Editing a minibinder against a bacterial nucleotidyltransferase

The target is a bacterial nucleotidyltransferase family protein.

Target sequence: MTGEGLFSFEFLRAMAEKEVEALLIGRQAMAVYGAPTATNDLDVLVVSKKAERILGELAESFGLVKVLEEERGMVWKRRQVRYTDDPEIPSAAGVWPRVVDILTIPRMRGFAFETAWRRRVPIKLETGGAFFVPHIDDLIVLKRRRNSDRDKEDIAWLKRHRREIVEEFPGVGG

Starting binder: SAYEYANSILFLVKRLSTKGGDPEVLAEATELLEEVLENPDRDPDEVRDRLERLQERDRESRRRRRR

The predicted pose of the binder on its target:
């Protein structure tokens, strides 16, 4: 029963049942690594429109609706789609807002999805299967790309705990 | 809101349950998760501080086992 009823965990469990290349990133990845992080957002990084569609359909199966779809970039194109509770259903938001951001980023300056995927960290589930987070070094690269004040704090935290994180979360070998 | 810490607490609980650790930390983390889910508007700074202390106690316990 642990974790049952928490949307973010239920989404990750359902995502693990799909055969898609997807990395949990952002503040939820910090939480996986043991930081005391706060977030309602579930940020997922993918490389393809197929993976984006599969995860979007999954979000819709939880009752979420697409509220944002953008494509940015000239040299390095990236996409963002966001799913949230349906504003036309008064009880849909409940007490705990639900947000899924699906980011499709094959490459950006200093980052390639293929490189991060090659050394991904599987997070095994009691029900079988796994979802994945980036190796700590790739998570740092992603945070450096935005480099907000919060990202700087997160990077410092990750560097301070790197030895323990790598020991506990070694990632798959190449 | 304090609810925003729920996944961080859950991941601590899950790691302790599956990989082992200090049973007092597991019990306290489980209680904190239940408290947050029952009263999601409680003081988020209090929840963050309790969670951080539990996470540090868990890391310290793991260091001792490795030595």
């Amino acid at each position: 029963m642990t974790g049952e009823g928490l949307f973010s965990f239920e989404f990750l469990r359902a995502m693990a049942e799909k055969e898609v290349e997807a990395l949990l990133i952002g503040r939820q990845a910090m939480a996986v690594y043991g930081a005391p992080t706060a977030t309602n957002d579930l940020d997922v990084l993918v490389v393809s429109k197929k993976a984006e569609r599969i995860l979007g359909e999954l979000a819709e199966s939880f009752g979420l609706v697409k509220v944002l779809e953008e494509e940015r970039g000239m040299v390095w194109k990236r996409r963002q789609v966001r799913y949230t509770d349906d504003p036309e259903i008064p009880s849909a938001a409940g007490v705990w807002p639900r947000v899924v951001d699906i980011l499709t980023i094959p490459r950006m300056r200093g980052f390639a999805f293929e490189t991060a995927w090659r050394r991904r960290v599987p997070i095994k589930l009691e029900t079988g299967g796994a979802f994945f987070v980036p190796h700590i070094d790739d998570l740092i690269v992603l945070k450096r790309r935005r480099n907000s004040d919060r990202d700087k704090e997160d990077i410092a935290w990750l560097k301070r705990h790197r030895r323990e994180i790598v020991e506990e979360f070694p990632g798959v070998g190449g | 809101s304090a609810y925003e810490y729920a996944n961080s607490i859950l991941f601590l609980v899950k790691r302790l349950s599956t990989k082992g650790g200090d049973p007092e930390v597991l019990a306290e983390a489980t209680e904190l998760l239940e408290e947050v889910l029952e009263n999601p508007d409680r003081d988020p700074d209090e929840v963050r501080d309790r969670l951080e202390r539990l996470q540090e106690r868990d890391r310290e316990s793991r260091r001792r086992r490795r030595r």

All structures and binding outcomes here are computer predictions, not measurements.

1. The first mutant changes binder Leu10 to Ala in helix 1, where the leucine rests against target Gly3, Leu6 and Phe9. It ranks better than the start and is carried forward. Alanine touches only Phe9, so the leucine may have been crowding this patch.

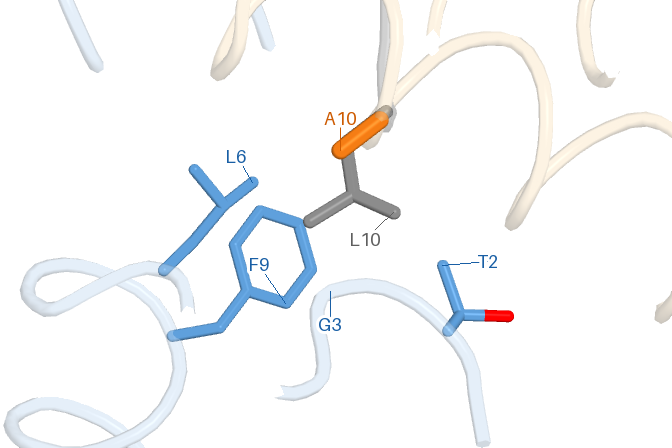
Leu10 to Ala, with the old side chain gray, the new one orange, and target Thr2, Gly3, Leu6 and Phe9 blue. Throughout, dashed lines are the polar contacts of just the one model drawn; the text counts only contacts that most of the models share.

2. Glu4 to Ala is paired with Arg59 to Ala. In helix 1, Glu4 touches target Ala38 and Thr39; in helix 3, Arg59 hydrogen-bonds to the target's Gly34 backbone and lies against His161. The pair is predicted to weaken binding and is dropped. Ala4 keeps its predecessor's contacts while Ala59 has no stable partner, making the lost arginine the likelier cause.

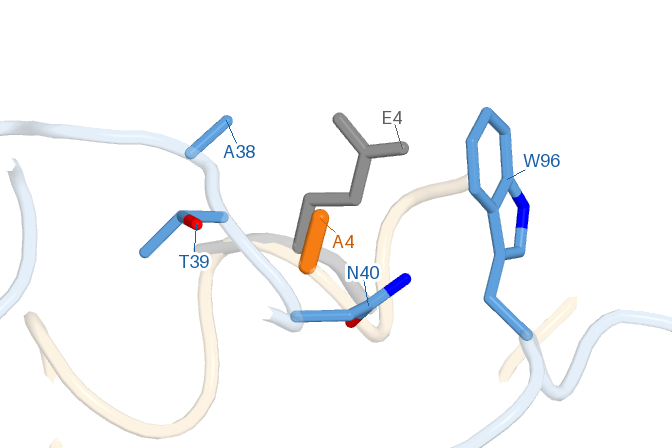
Glu4 to Ala, beside target Ala38, Thr39, Asn40 and Trp96.

3. At the same two contact points, this mutant makes Glu4 to Tyr and Arg59 to Lys. It ranks far worse than the best design so far. Tyrosine adds target Asn40 and Trp96, but lysine loses the Gly34 bond and only grazes His161 and Glu164. A loosened helix 3 may contribute, though the edits are not separated.

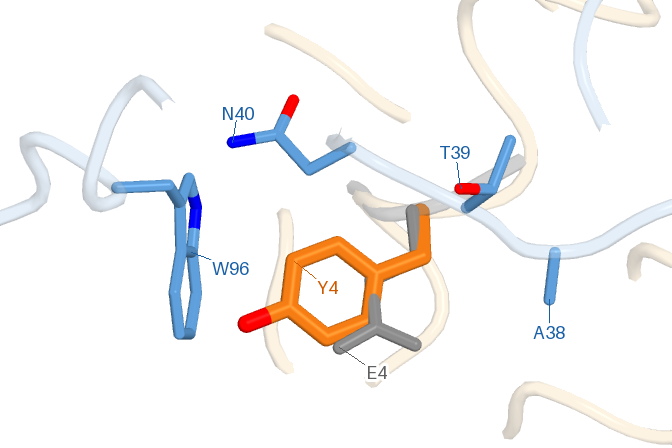
Glu4 to Tyr, beside target Ala38, Thr39, Asn40 and Trp96.

4. Arg48 to Ile alters a helix 3 residue that leans on target Pro36. The edit is predicted to be deleterious. Isoleucine hardly reaches the proline, and binder Gln55 and Arg59 each lose a hydrogen bond to that loop, suggesting that the long arginine helps seat the helix.

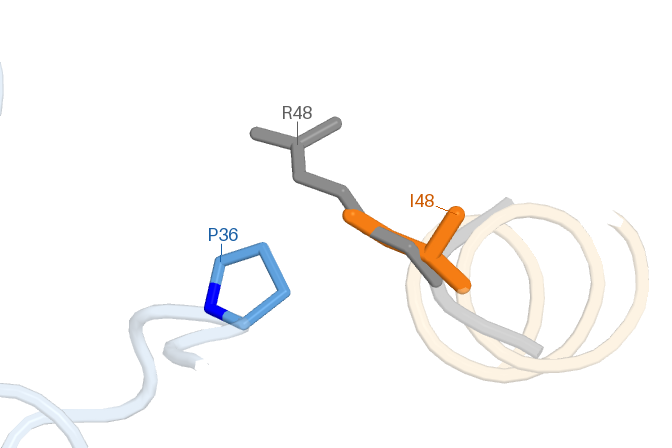
Arg48 to Ile, with target Pro36.

5. Ala10 to Tyr replaces the methyl group facing target Phe9 with an aromatic side chain. This mutant ranks far worse. Tyrosine touches both Leu6 and Phe9, while binder Lys14 loses target Thr2. The ring is probably too bulky here, despite its added contact.

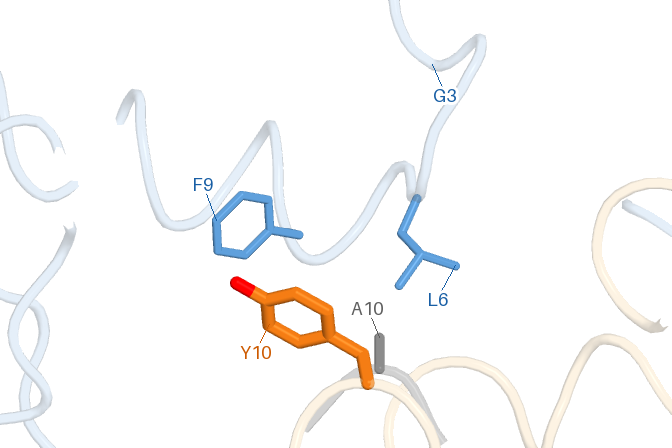
Ala10 to Tyr, near target Gly3, Leu6 and Phe9.

6. Arg59 to Tyr and Arg63 to Lys change the arginine at target Gly34 and His161 and the one salt-bridged to Glu164. Together they are predicted to weaken binding. Tyr59 bonds to the target's Tyr33 backbone and meets Trp157, His161 and Glu164, while Lys63 touches Glu164 without a salt bridge. The new packing apparently cannot replace the arginines' polar contacts.

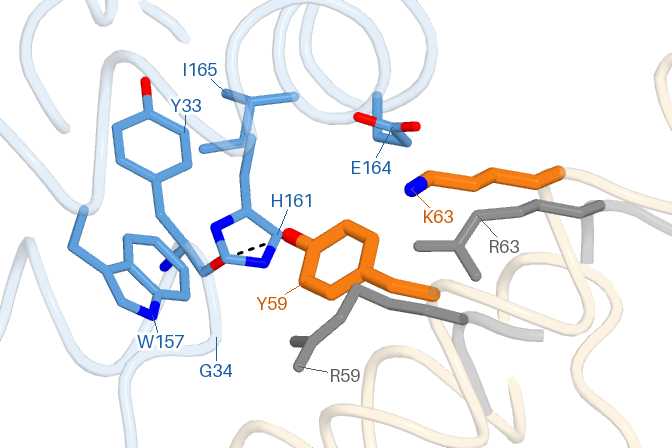
Arg59 to Tyr and Arg63 to Lys, with target Tyr33, Gly34, Trp157, His161 and Glu164.

7. Arg63 to Tyr edits the salt-bridge partner of target Glu164 on its own. The mutant ranks worse. Tyrosine finds no lasting contact, and binder Arg59 slips off target His161, so the charge pair probably helps hold this end of helix 3.

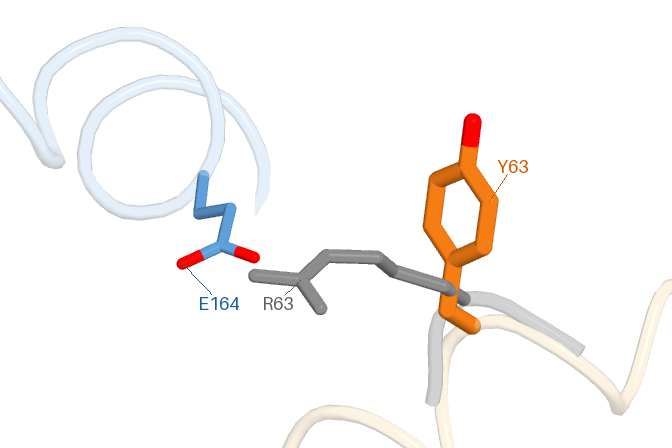
Arg63 to Tyr, with target Glu164.

8. Lys14 to Asn changes a helix 1 residue that touches target Thr2 and bonds to the Lys124 backbone. The edit is predicted to be beneficial and joins Ala10 in the best design so far. Asparagine meets target Phe9 and bonds to the backbones of both Lys124 and Glu126. Its short amide can donate and accept hydrogen bonds, which likely suits this exposed main chain.

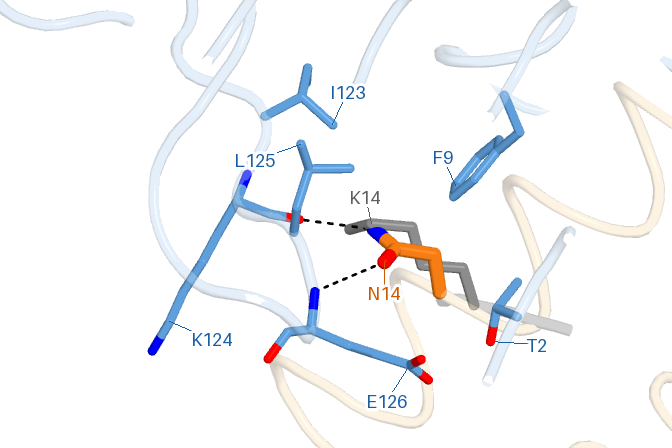
Lys14 to Asn, among target Thr2, Phe9, Lys124 and Glu126.

9. Ala10 to Tyr, facing target Phe9, now comes with Gln55 to His. The glutamine, in helix 3, bonds to the backbones of target Gly34 and Ala35 and rests on Pro36. The combination ranks worse and is set aside. Tyr10 touches target Gly3 and Phe9 as binder Phe11 and Asn14 lose that phenylalanine, and His55 touches Gly34 with neither bond. Crowding and lost hydrogen bonds could both contribute.

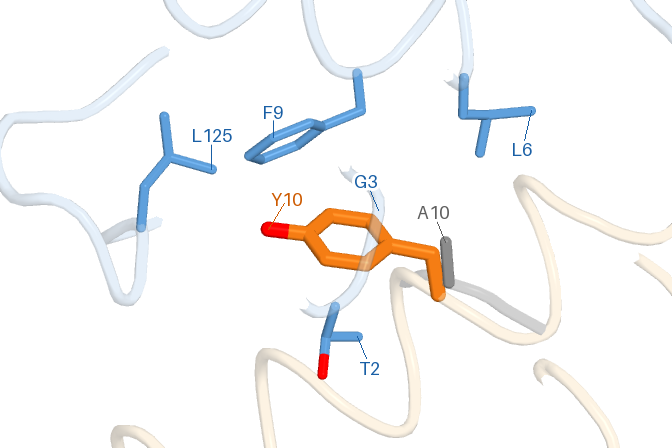
Ala10 to Tyr, among target Thr2, Gly3, Leu6, Phe9 and Leu125.

10. Asn7 to Lys alters a helix 1 residue that bonds to target Ser8 and touches Leu6 and Gln28. Binding is predicted to weaken. Lysine still touches that serine but extends to target Thr39 and Asn40, bonding to the Thr39 backbone. It seems too long for the niche asparagine fills.

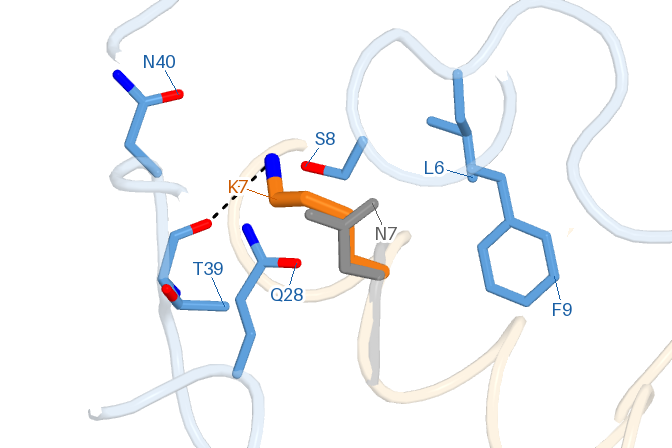
Asn7 to Lys, with target Leu6, Ser8, Gln28, Thr39 and Asn40.

11. Glu4 to Tyr is now made alone, where glutamate touches target Ala38 and pairs backbone to backbone with Thr39. The edit is predicted to be neutral and is not kept. The ring adds packing against target Thr39, Asn40 and Trp96 to no evident benefit. The preserved main-chain bond may matter more than the side chain.

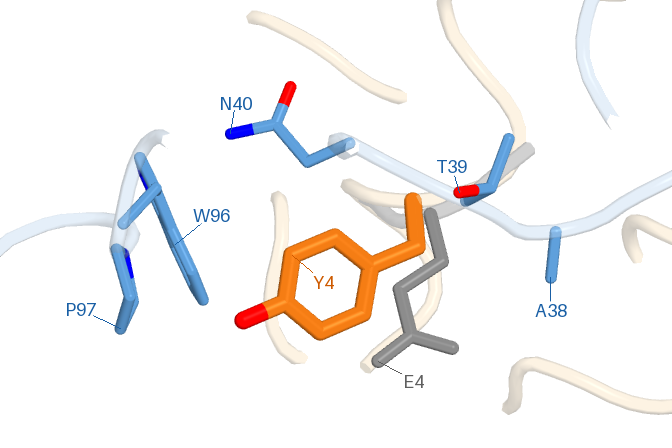
Glu4 to Tyr, near target Ala38, Thr39, Asn40, Trp96 and Pro97.

12. Arg59 to Lys changes only the arginine that bonds to target Gly34 and lies against His161 and Glu164. It ranks worse. Lysine retains just Glu164, suggesting that positive charge cannot substitute for arginine's reach and hydrogen bonding. This edit probably explains part of mutant 3's decline too.

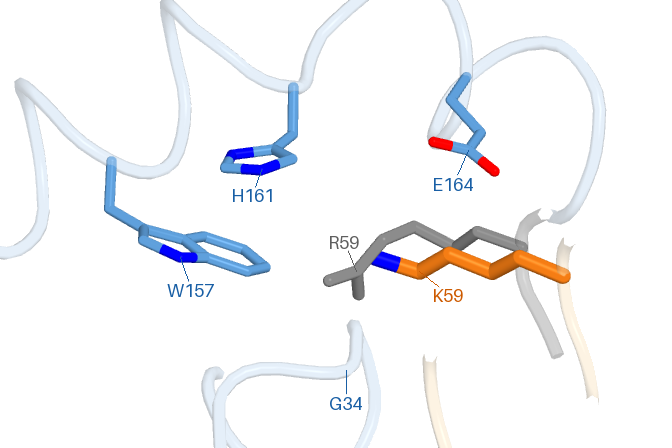
Arg59 to Lys, with target Gly34, Trp157, His161 and Glu164.

13. Leu33 to Tyr accompanies Arg66 to Leu. Leu33, in helix 2, only brushes target Gly3, and Arg66, at the end of helix 3, forms a salt bridge with target Glu167. The pair is predicted to be deleterious. Tyr33 settles against Gly3 and bonds to the target's Glu4 backbone, while Leu66 merely touches Glu167. The lost charge pair may be responsible, but neither edit is isolated.

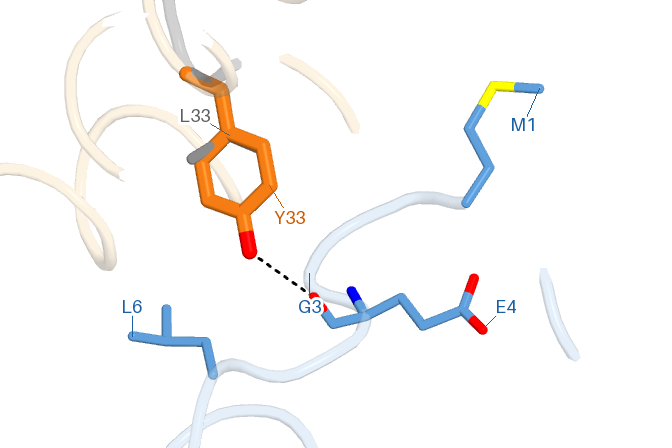
Leu33 to Tyr, near target Met1, Gly3, Glu4 and Leu6.

14. Tyr3 to Leu and Ala10 to Ile both fall in helix 1, where Tyr3 lies against target Leu6 and Trp96, and Ala10 against Phe9. This mutant ranks worse. Leu3 loses both partners and only skims target Gly5, while Ile10 adds Leu6. The missing aromatic ring, the bulk at position 10, or both could be the cause.

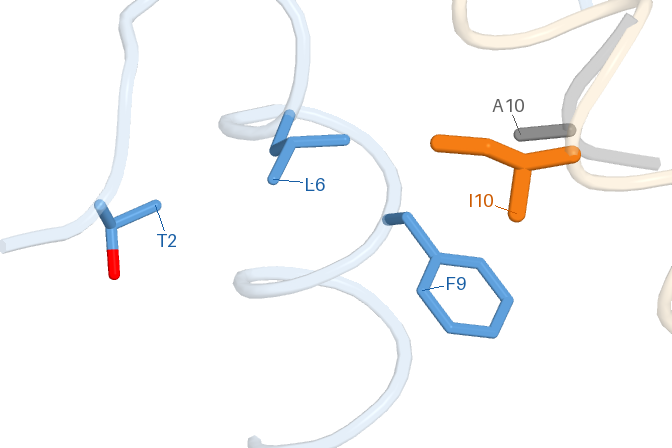
Ala10 to Ile, beside target Thr2, Leu6 and Phe9.

15. Val13 to Leu lengthens a helix 1 side chain that touches target Thr2. The mutant ranks about the same, so valine stays. Leucine scarcely meets Thr2 and some packing is lost elsewhere; the contacts do not explain why this costs so little.

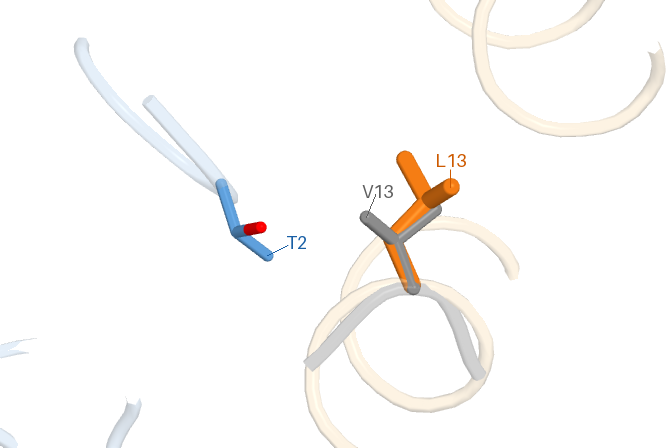
Val13 to Leu, with target Thr2.

16. Asn7 to Asp and Ser8 to Ala change neighbours in the binder's helix 1. Asn7 contacts target Leu6, Ser8 and Gln28, and binder Ser8 bonds to the target's Thr37 backbone. The pair is predicted to strengthen binding, and both edits are kept. Asp7 hydrogen-bonds to target Ser8 and Gln28, while Ala8 gives up the backbone bond and sits lightly by target Ala31, Ala35 and Thr37. Aspartate may be the better acceptor, or alanine may suit its partly nonpolar surroundings; neither can take the credit alone.

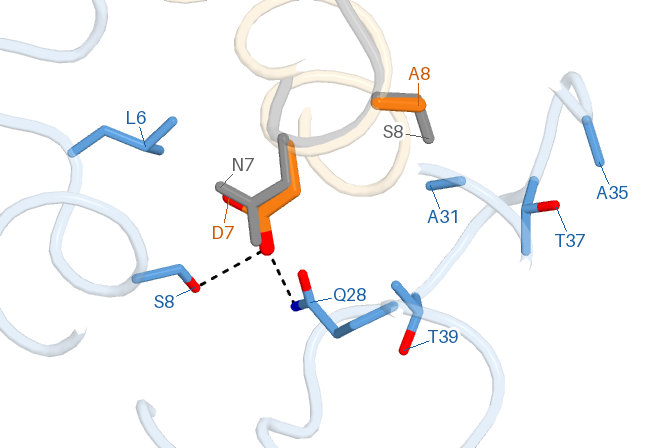
Asn7 to Asp and Ser8 to Ala, with target Ser8, Gln28, Ala31, Ala35 and Thr37.

The best design overall carries Asn7 to Asp, Ser8 to Ala, Leu10 to Ala and Lys14 to Asn. It ranks far better than the start, and its interface is predicted with confidence.

Final binder: SAYEYADAIAFLVNRLSTKGGDPEVLAEATELLEEVLENPDRDPDEVRDRLERLQERDRESRRRRRR

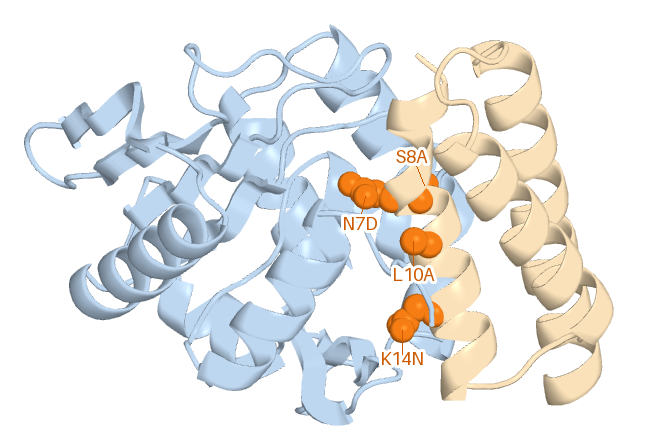
The final complex, with the target pale blue, the binder pale orange and the changed side chains as orange spheres.

On binder helix 1, the predictions favor compact side chains: alanine at 10 against target Phe9, asparagine at 14 for the Lys124 and Glu126 backbones, and aspartate at 7 together with alanine at 8. Aromatic residues supply much of the packing, with Tyr3 on target Leu6 and Trp96, Tyr5 on Pro36 to Ala38, and Phe11 among Phe9, Leu12, Val32 and Phe131, although Tyr5 and Phe11 are never varied. Positions 4 and 13 tolerate the single edits tried.

On helix 3, the predictions favor long polar side chains: Arg48 near target Pro36, Gln55 and Arg59 bonding to the backbone around Gly34, and Arg63 and Arg66 facing the target's glutamates. Single edits support this at 48, 59 and 63. The predictions argue against bulk at 10, lysine at 7, and trading these arginines for lysine or for extra packing.